Sequence variants of a minibinder against an Actinomycetota immunoglobulin-like domain-containing protein

The target was the bacterial spore germination immunoglobulin-like domain-containing protein from Actinomycetota, or possibly one domain of it.

Target sequence: MEVTMILCDAAQEVGGKLYILGGGWSFLHRPDAPTAMALAIKIAVPWNETNEPHTLRALLLTDDGDPVQFEGEPVQASGDFEIGRPPGIKPGTNLDAPFVLAFQLALPAGGYVWELQIDESQAARTAFRVLEAAA

Starting binder sequence: SSSGKPPNVLVQLEIEKDREGKPTRLSPFVTILGGEVEGTLSAEEIRERLREIRRRLREEGERELRLTAYGRLTSEEVEEIEEIMRELLREAKQ

In silico complex, binder last:
Amino acid sequence: MEVTMILCDAAQEVGGKLYILGGGWSFLHRPDAPTAMALAIKIAVPWNETNEPHTLRALLLTDDGDPVQFEGEPVQASGDFEIGRPPGIKPGTNLDAPFVLAFQLALPAGGYVWELQIDESQAARTAFRVLEAAA
Amino acid sequence: SSSGKPPNVLVQLEIEKDREGKPTRLSPFVTILGGEVEGTLSAEEIRERLREIRRRLREEGERELRLTAYGRLTSEEVEEIEEIMRELLREAKQ
């Protein structure tokens, strides 16, 4: 599946549209500070994969590839999606499905990667860094 | 009575159907949050919210149903909530 994923401050899905606030950053400037962030995601679902469940998972990794833990649990979102076929759509048409995965984090300075998996296969990645405080 | 705090969790559910009652979007999610959140519900409060969604689905014929709820939930409680959401999705497909 083709995926577009944007890291942002906040997003909302309403009526098949993504409303994105503060997208496109790759640096945070306050280590260990409570921070809200979201993944705004658009999945192009092939016609042959509509009307069936798929798994979706976003996992937070350090830039060394280790899962980020909070209180002994990996920071992640996981679930399923199933996209139907609206009436009047030509067979063979990809159907776009928007998703928002929201998180509250307090991260040490360092490099991080959000990895998105569809059906247990890597589908997208986006990296960011939490910078050390400046003098 | 403490073996550690259960994680902060976001529970999300979206059910959409067309006018003929066919599902167009079924989307249950659970997110393990990496920090503290305000306004968490108990597992029972989340289950009560899911029972209300089931009632709206069955009895009022609603075609767009959504839950967004924060909780501090054990692994066992998350599994129970996920099973309830799977049951709702099966009902939505009927």

All structures and binding effects described here were computed and would require confirmation by experiment.

The first variant, Ile32Tyr, was predicted to improve binding over the starting design. Both residues, on the binder's second strand, formed a backbone hydrogen bond with target Gln76, but tyrosine also rested against target Glu73. This added surface may have outweighed the loss of a salt bridge between binder Lys5 and target Glu71. The variant became the parent sequence.

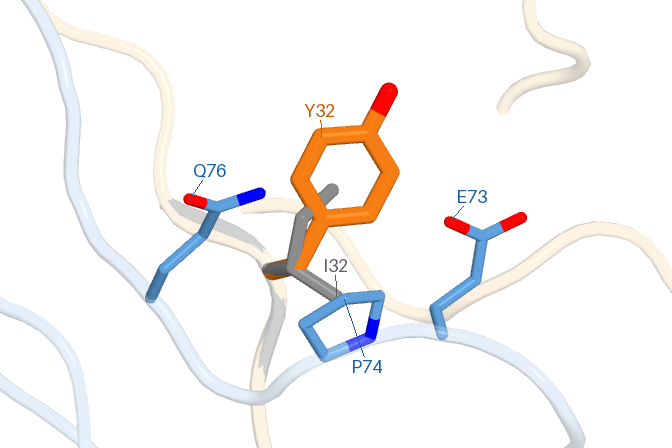
Ile32Tyr near target Glu73, Pro74 and Gln76, with the old side chain in gray, the new one in orange and target residues in blue. In every panel, a dashed line is a polar contact in that particular model; the description keeps to bonds found in a majority of the models.

Pro7Asn + Gln12Glu was expected to enhance affinity. On the binder's first strand, Asn7 retained proline's packing against target Glu73 and added a hydrogen bond to the backbone of target Glu71. Binder residue 12 only grazed target Val100 in either form. The new hydrogen bond offered a plausible explanation, but neither edit was tested alone. Both entered the parent sequence.

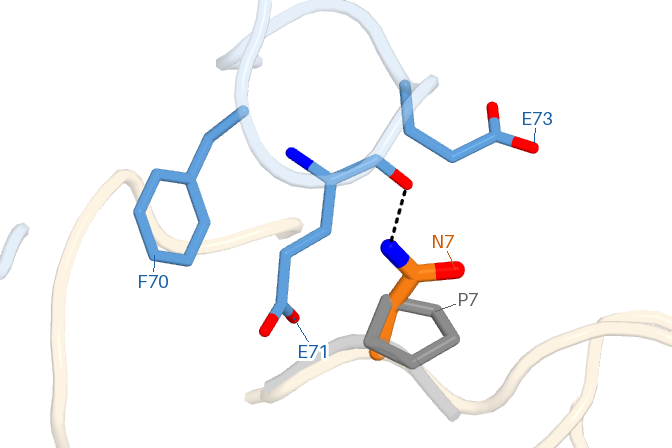
Pro7Asn with target Phe70, Glu71 and Glu73.

Lys93Arg left predicted binding essentially unchanged. Either side chain on the binder's second helix formed a salt bridge with target Glu82, suggesting that the two positive groups were interchangeable here. The parent sequence kept lysine.

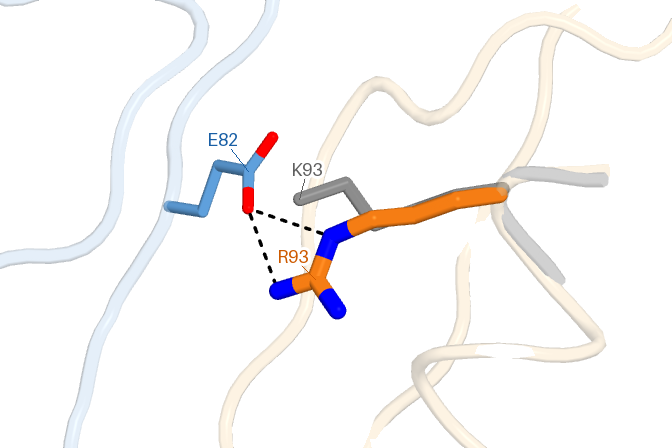
Lys93Arg beside target Glu82.

Arg72Pro was predicted to impair binding and was discarded. Arginine on the binder's third strand had formed a salt bridge with target Glu71, whereas proline made no lasting contact. The lost charge pair may have been responsible, although proline, which lacks a backbone amide hydrogen, could also have disturbed the strand.

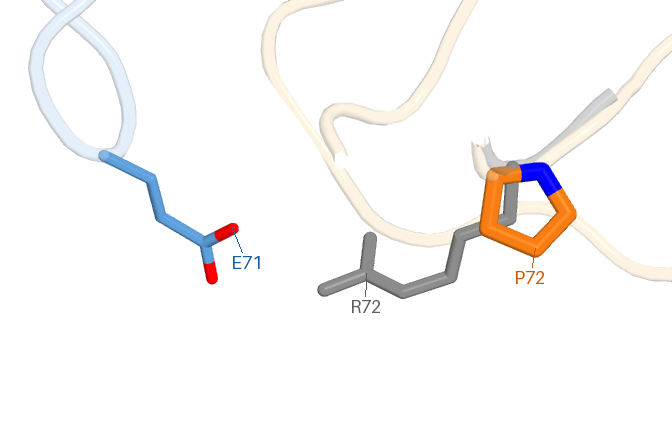
Arg72Pro beside target Glu71.

With Arg66Gln, expected affinity stayed about the same, and the edit was not adopted. Arginine had reached from the binder's third strand to form a salt bridge with target Glu13 and a hydrogen bond to its backbone. Glutamine maintained neither, so these interactions appeared dispensable.

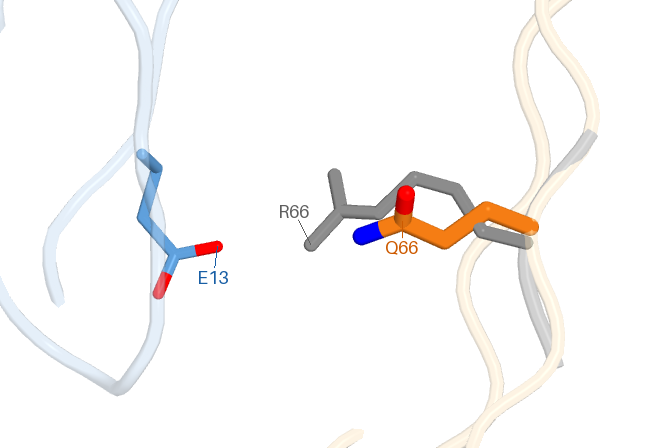
Arg66Gln with target Glu13.

Thr31Phe + Tyr32Val was expected to reduce affinity greatly and was rejected. Binder Phe31 added target Leu101 to threonine's contacts with target Ala77 and Phe103, while Val32 kept the backbone bond to target Gln76 but lost the packing against target Glu73. Elsewhere, binder Asn7 lost its hydrogen bond to target Glu71, and binder Val37 separated from target Gln104. Crowding at position 31, removal of the tyrosine ring, or both could have caused the decline.

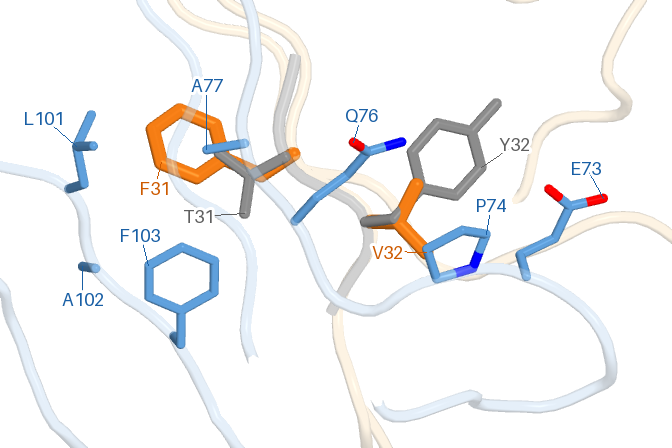
Thr31Phe + Tyr32Val among target Glu73, Gln76, Ala77, Leu101 and Phe103.

The charge reversal Arg25Glu was predicted to impair binding. Arginine on the binder's second strand had hydrogen-bonded to the backbone of target Pro98 and lain against target Phe99. Glutamate only brushed target Glu82, Ile83 and Phe99, probably because it is shorter and cannot donate the same hydrogen bond. Arginine was retained.

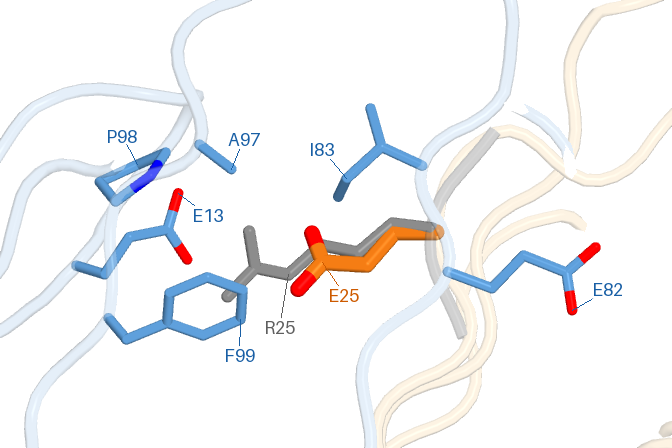
Arg25Glu with target Glu13, Glu82, Ile83, Pro98 and Phe99.

For Glu14Phe + Asp18Glu, a large reduction in affinity was predicted, and neither edit was kept. Phe14 removed a negative charge from the binder's first strand near target Glu13 but found no stable partner, while Glu18 in a binder loop pressed more closely against target Pro87. Binder Arg25 gained a salt bridge with target Glu13, and binder Arg66 lost its hydrogen bond to that residue. These mixed changes did not explain the size of the effect.

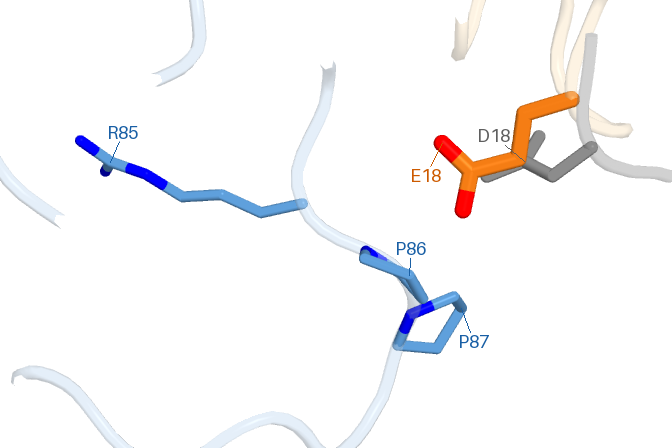
Asp18Glu near target Arg85, Pro86 and Pro87.

Pro23Thr + Gly35Arg was predicted to impair binding severely and was set aside. Binder loop residue 23 remained at the margin of the interface. Arg35 preserved glycine's backbone bond to target Gln104 and added packing against target Pro34, Gln104 and Leu105, but binder Asn7 lost its contacts with target Glu71 and Glu73. A bulky replacement for glycine may have shifted the binder, although the paired edits left the cause uncertain.

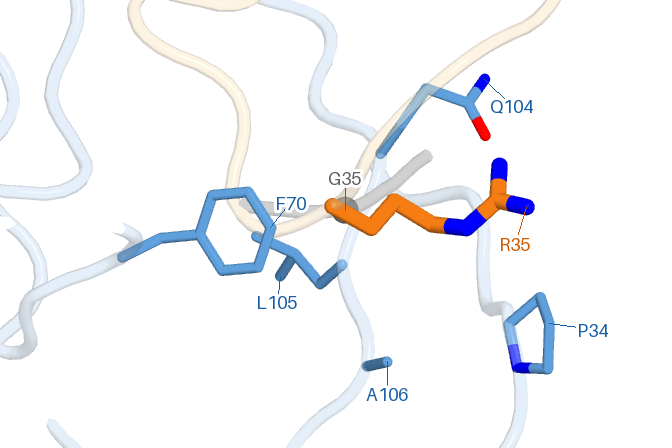
Gly35Arg among target Pro34, Phe70, Gln104 and Leu105.

No appreciable change in affinity was expected from Pro6Arg, which was not carried forward. Both residues in this binder loop made only glancing contact with target Glu71, and the added positive charge produced no salt bridge.

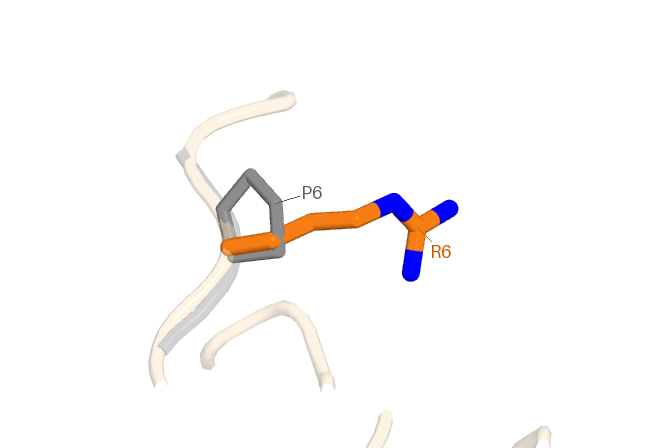
Pro6Arg, with no target residue near enough to be drawn.

Arg25Ala + Tyr32Phe was expected to reduce affinity, so the parent sequence stood. Alanine lost the hydrogen bond to target Pro98 and the packing against target Phe99, and binder Arg66 lost its hydrogen bond to target Glu13. Phenylalanine reproduced tyrosine's contacts with target Glu73 and Gln76. Together with Arg25Glu, this suggested a cost for removing the arginine, without excluding a role for the tyrosine hydroxyl.

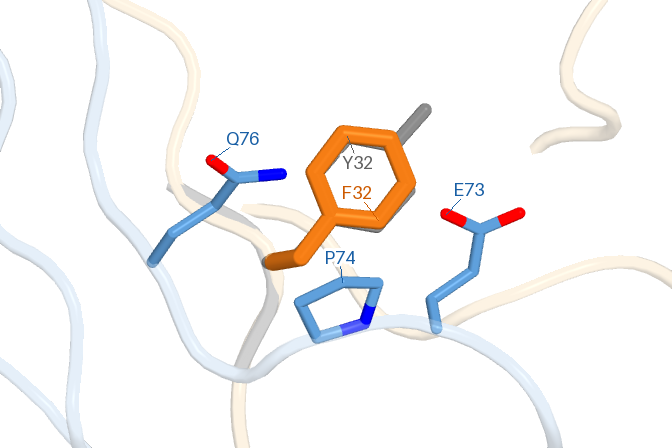
Tyr32Phe with target Glu73, Pro74 and Gln76.

Gly34Lys was predicted to impair binding greatly and was dropped. Lysine kept the backbone bonds to target Gln104 and Ala106 and added contacts with target Phe70 and Val75. However, binder Gly35 lost its backbone bond to target Gln104, and binder Asn7 its bond to target Glu71. The binder loop probably needed glycine's small size or conformational freedom to align with the target backbone.

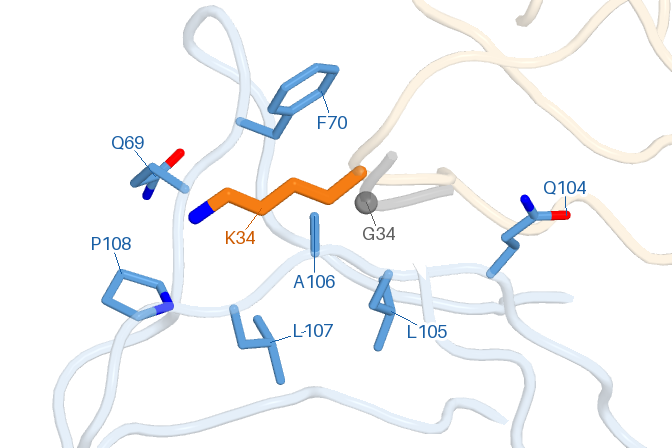
Gly34Lys near target Phe70, Gln104, Leu105 and Ala106.

Val30Ile was about neutral for predicted binding and was not retained. Both residues on the binder's second strand engaged target Ser78 through the backbone, and the extra methylene group added no contact.

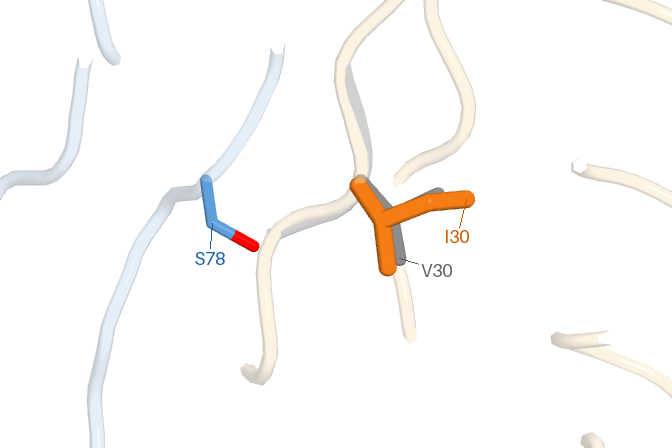
Val30Ile beside target Ser78.

Expected affinity was little altered by Glu14Gln. Glutamine replaced a potentially repulsive approach to target Glu13 with a hydrogen bond, and binder Ser27 met target Phe81, but binder Gly34 lost its backbone bond to target Ala106. These changes may have been minor or may have offset one another. Glutamate remained in the parent sequence.

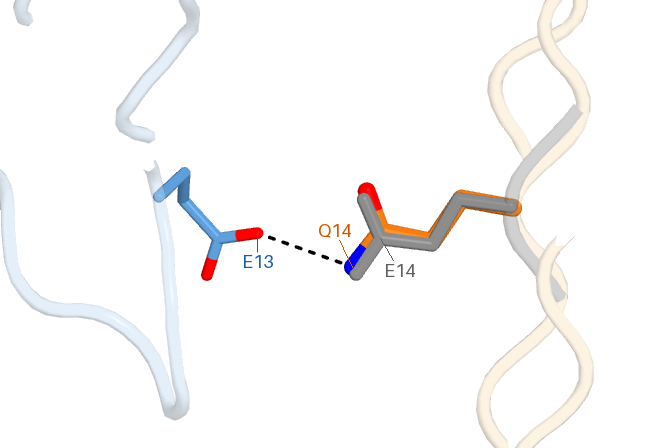
Glu14Gln beside target Glu13.

Gly34Asp + Arg66Leu was expected to reduce affinity sharply and was rejected. Binder Asp34 lay against target Phe70 and Leu105 but lost the backbone bond to target Ala106, and binder Gly35 again lost its bond to target Gln104. Leu66 gave up arginine's interactions with target Glu13. The earlier single edits at these positions pointed to removal of the glycine as the likelier cause, although leucine could have contributed.

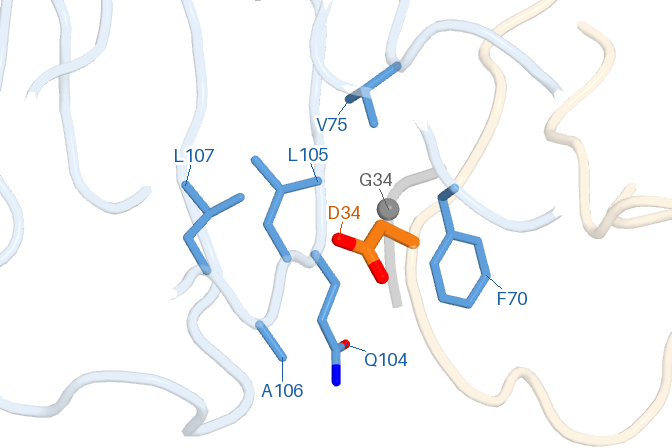
Gly34Asp among target Phe70, Val75, Gln104, Leu105 and Ala106.

Pro28Tyr was predicted to improve binding and joined the parent sequence. In the middle of the binder's second strand, tyrosine preserved the backbone bond and packing with target Asp80 and extended over target Gly79. Binder Arg25 gained a salt bridge with target Glu13 and binder Ser27 contacted target Phe81, while binder Phe29 lost contact with target Ser78. The ring may have covered the surface left open by the target's glycine, and removing proline may also have allowed a more regular strand.

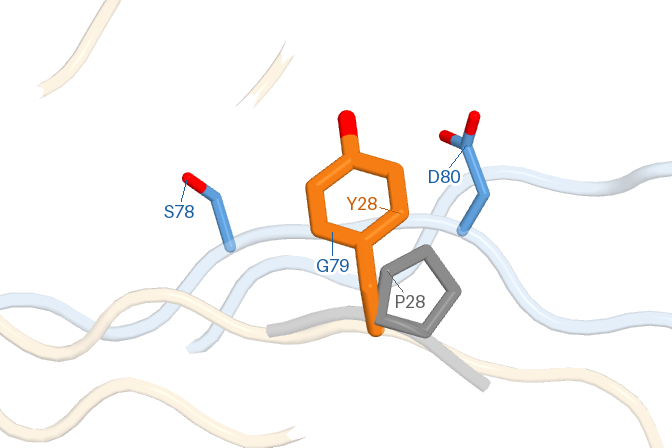
Pro28Tyr with target Ser78, Gly79 and Asp80.

Against this new parent sequence, Asp18Ser made little difference to predicted affinity and was not adopted. Either residue in the binder loop merely skimmed target Pro87, consistent with a peripheral position.

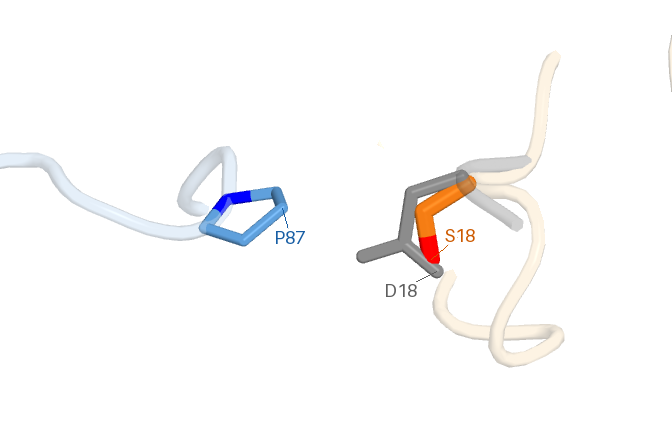
Asp18Ser near target Pro87.

Val30His + Glu36Asn was expected to bind about as well as the parent sequence. Histidine kept the backbone bond to target Ser78, and asparagine removed a negative charge near target Glu71 while making only faint contact with target Phe70 and Gln104. Binder Tyr28 gained a hydrogen bond to target Asp80, and binder Phe29 regained contact with target Ser78. The contacts did not reveal why no benefit followed, and neither edit was kept.

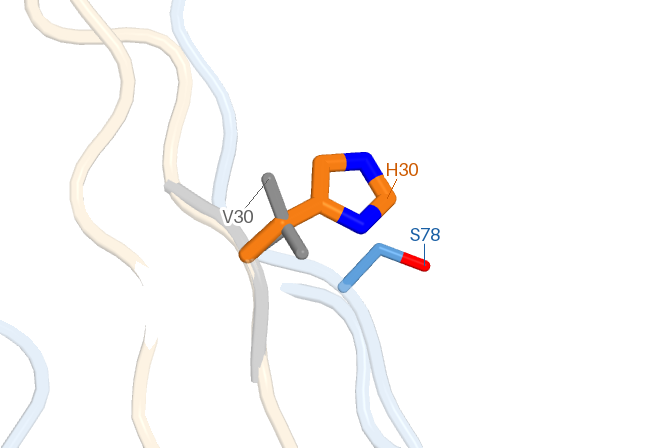
Val30His beside target Ser78.

Leu10Gln had no clear effect on predicted binding and was not carried forward. Leucine on the binder's first strand had scarcely reached target Ala102, and glutamine made no persistent contact. Backbone bonding to target Gln104 passed from binder Gly34 to Leu33, which lost its packing against target Phe103, apparently at little net cost.

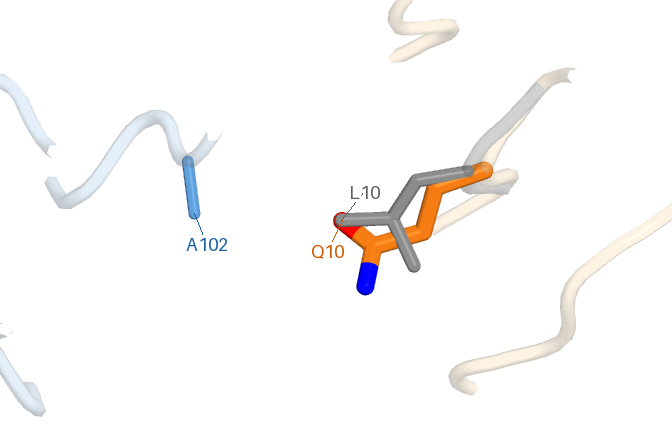
Leu10Gln near target Ala102.

The best design overall combined Pro7Asn + Gln12Glu + Pro28Tyr + Ile32Tyr. It was predicted to bind far better than the starting design, and its interface was modelled with confidence.

Final binder sequence: SSSGKPNNVLVELEIEKDREGKPTRLSYFVTYLGGEVEGTLSAEEIRERLREIRRRLREEGERELRLTAYGRLTSEEVEEIEEIMRELLREAKQ

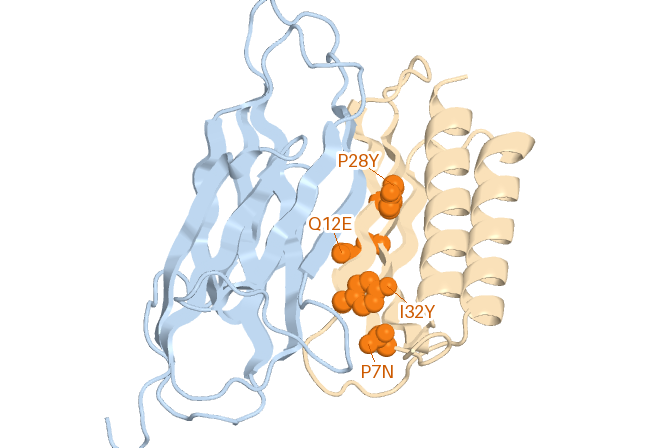
The final complex, with the target in pale blue, the binder in pale orange and side chains that differ from the start as orange spheres.

Overall, the predictions favored a binder whose second strand paired with the target backbone, joining binder residues 24, 26, 28, 30 and 32 to target Gly84, Glu82, Asp80, Ser78 and Gln76, respectively. Binder Phe29, Thr31 and Leu33 covered a hydrophobic surface that included target Leu56, Ala77, Phe99, Leu101 and Phe103. Tyrosine was preferred at binder positions 28 and 32, over target Gly79 and Glu73. Arginine was preferred at position 25, facing target Glu13, Pro98 and Phe99, and at position 72, facing target Glu71. A hydrogen-bonding asparagine at position 7 was favored in combination with Glu12.

The predictions also favored keeping binder Gly34 and, less certainly, Gly35 for backbone bonding to target Gln104. They disfavored lysine at position 34, glutamate at 25 and proline at 72. Combinations that placed aspartate at 34, alanine at 25, arginine at 35 or phenylalanine at 14 or 31 also fared poorly, even where they added packing. Binder positions 6, 10, 18, 30, 66 and 93 each tolerated a substitution, and removing the negative charge with an amide at 14 or 36 brought no evident gain in predicted affinity.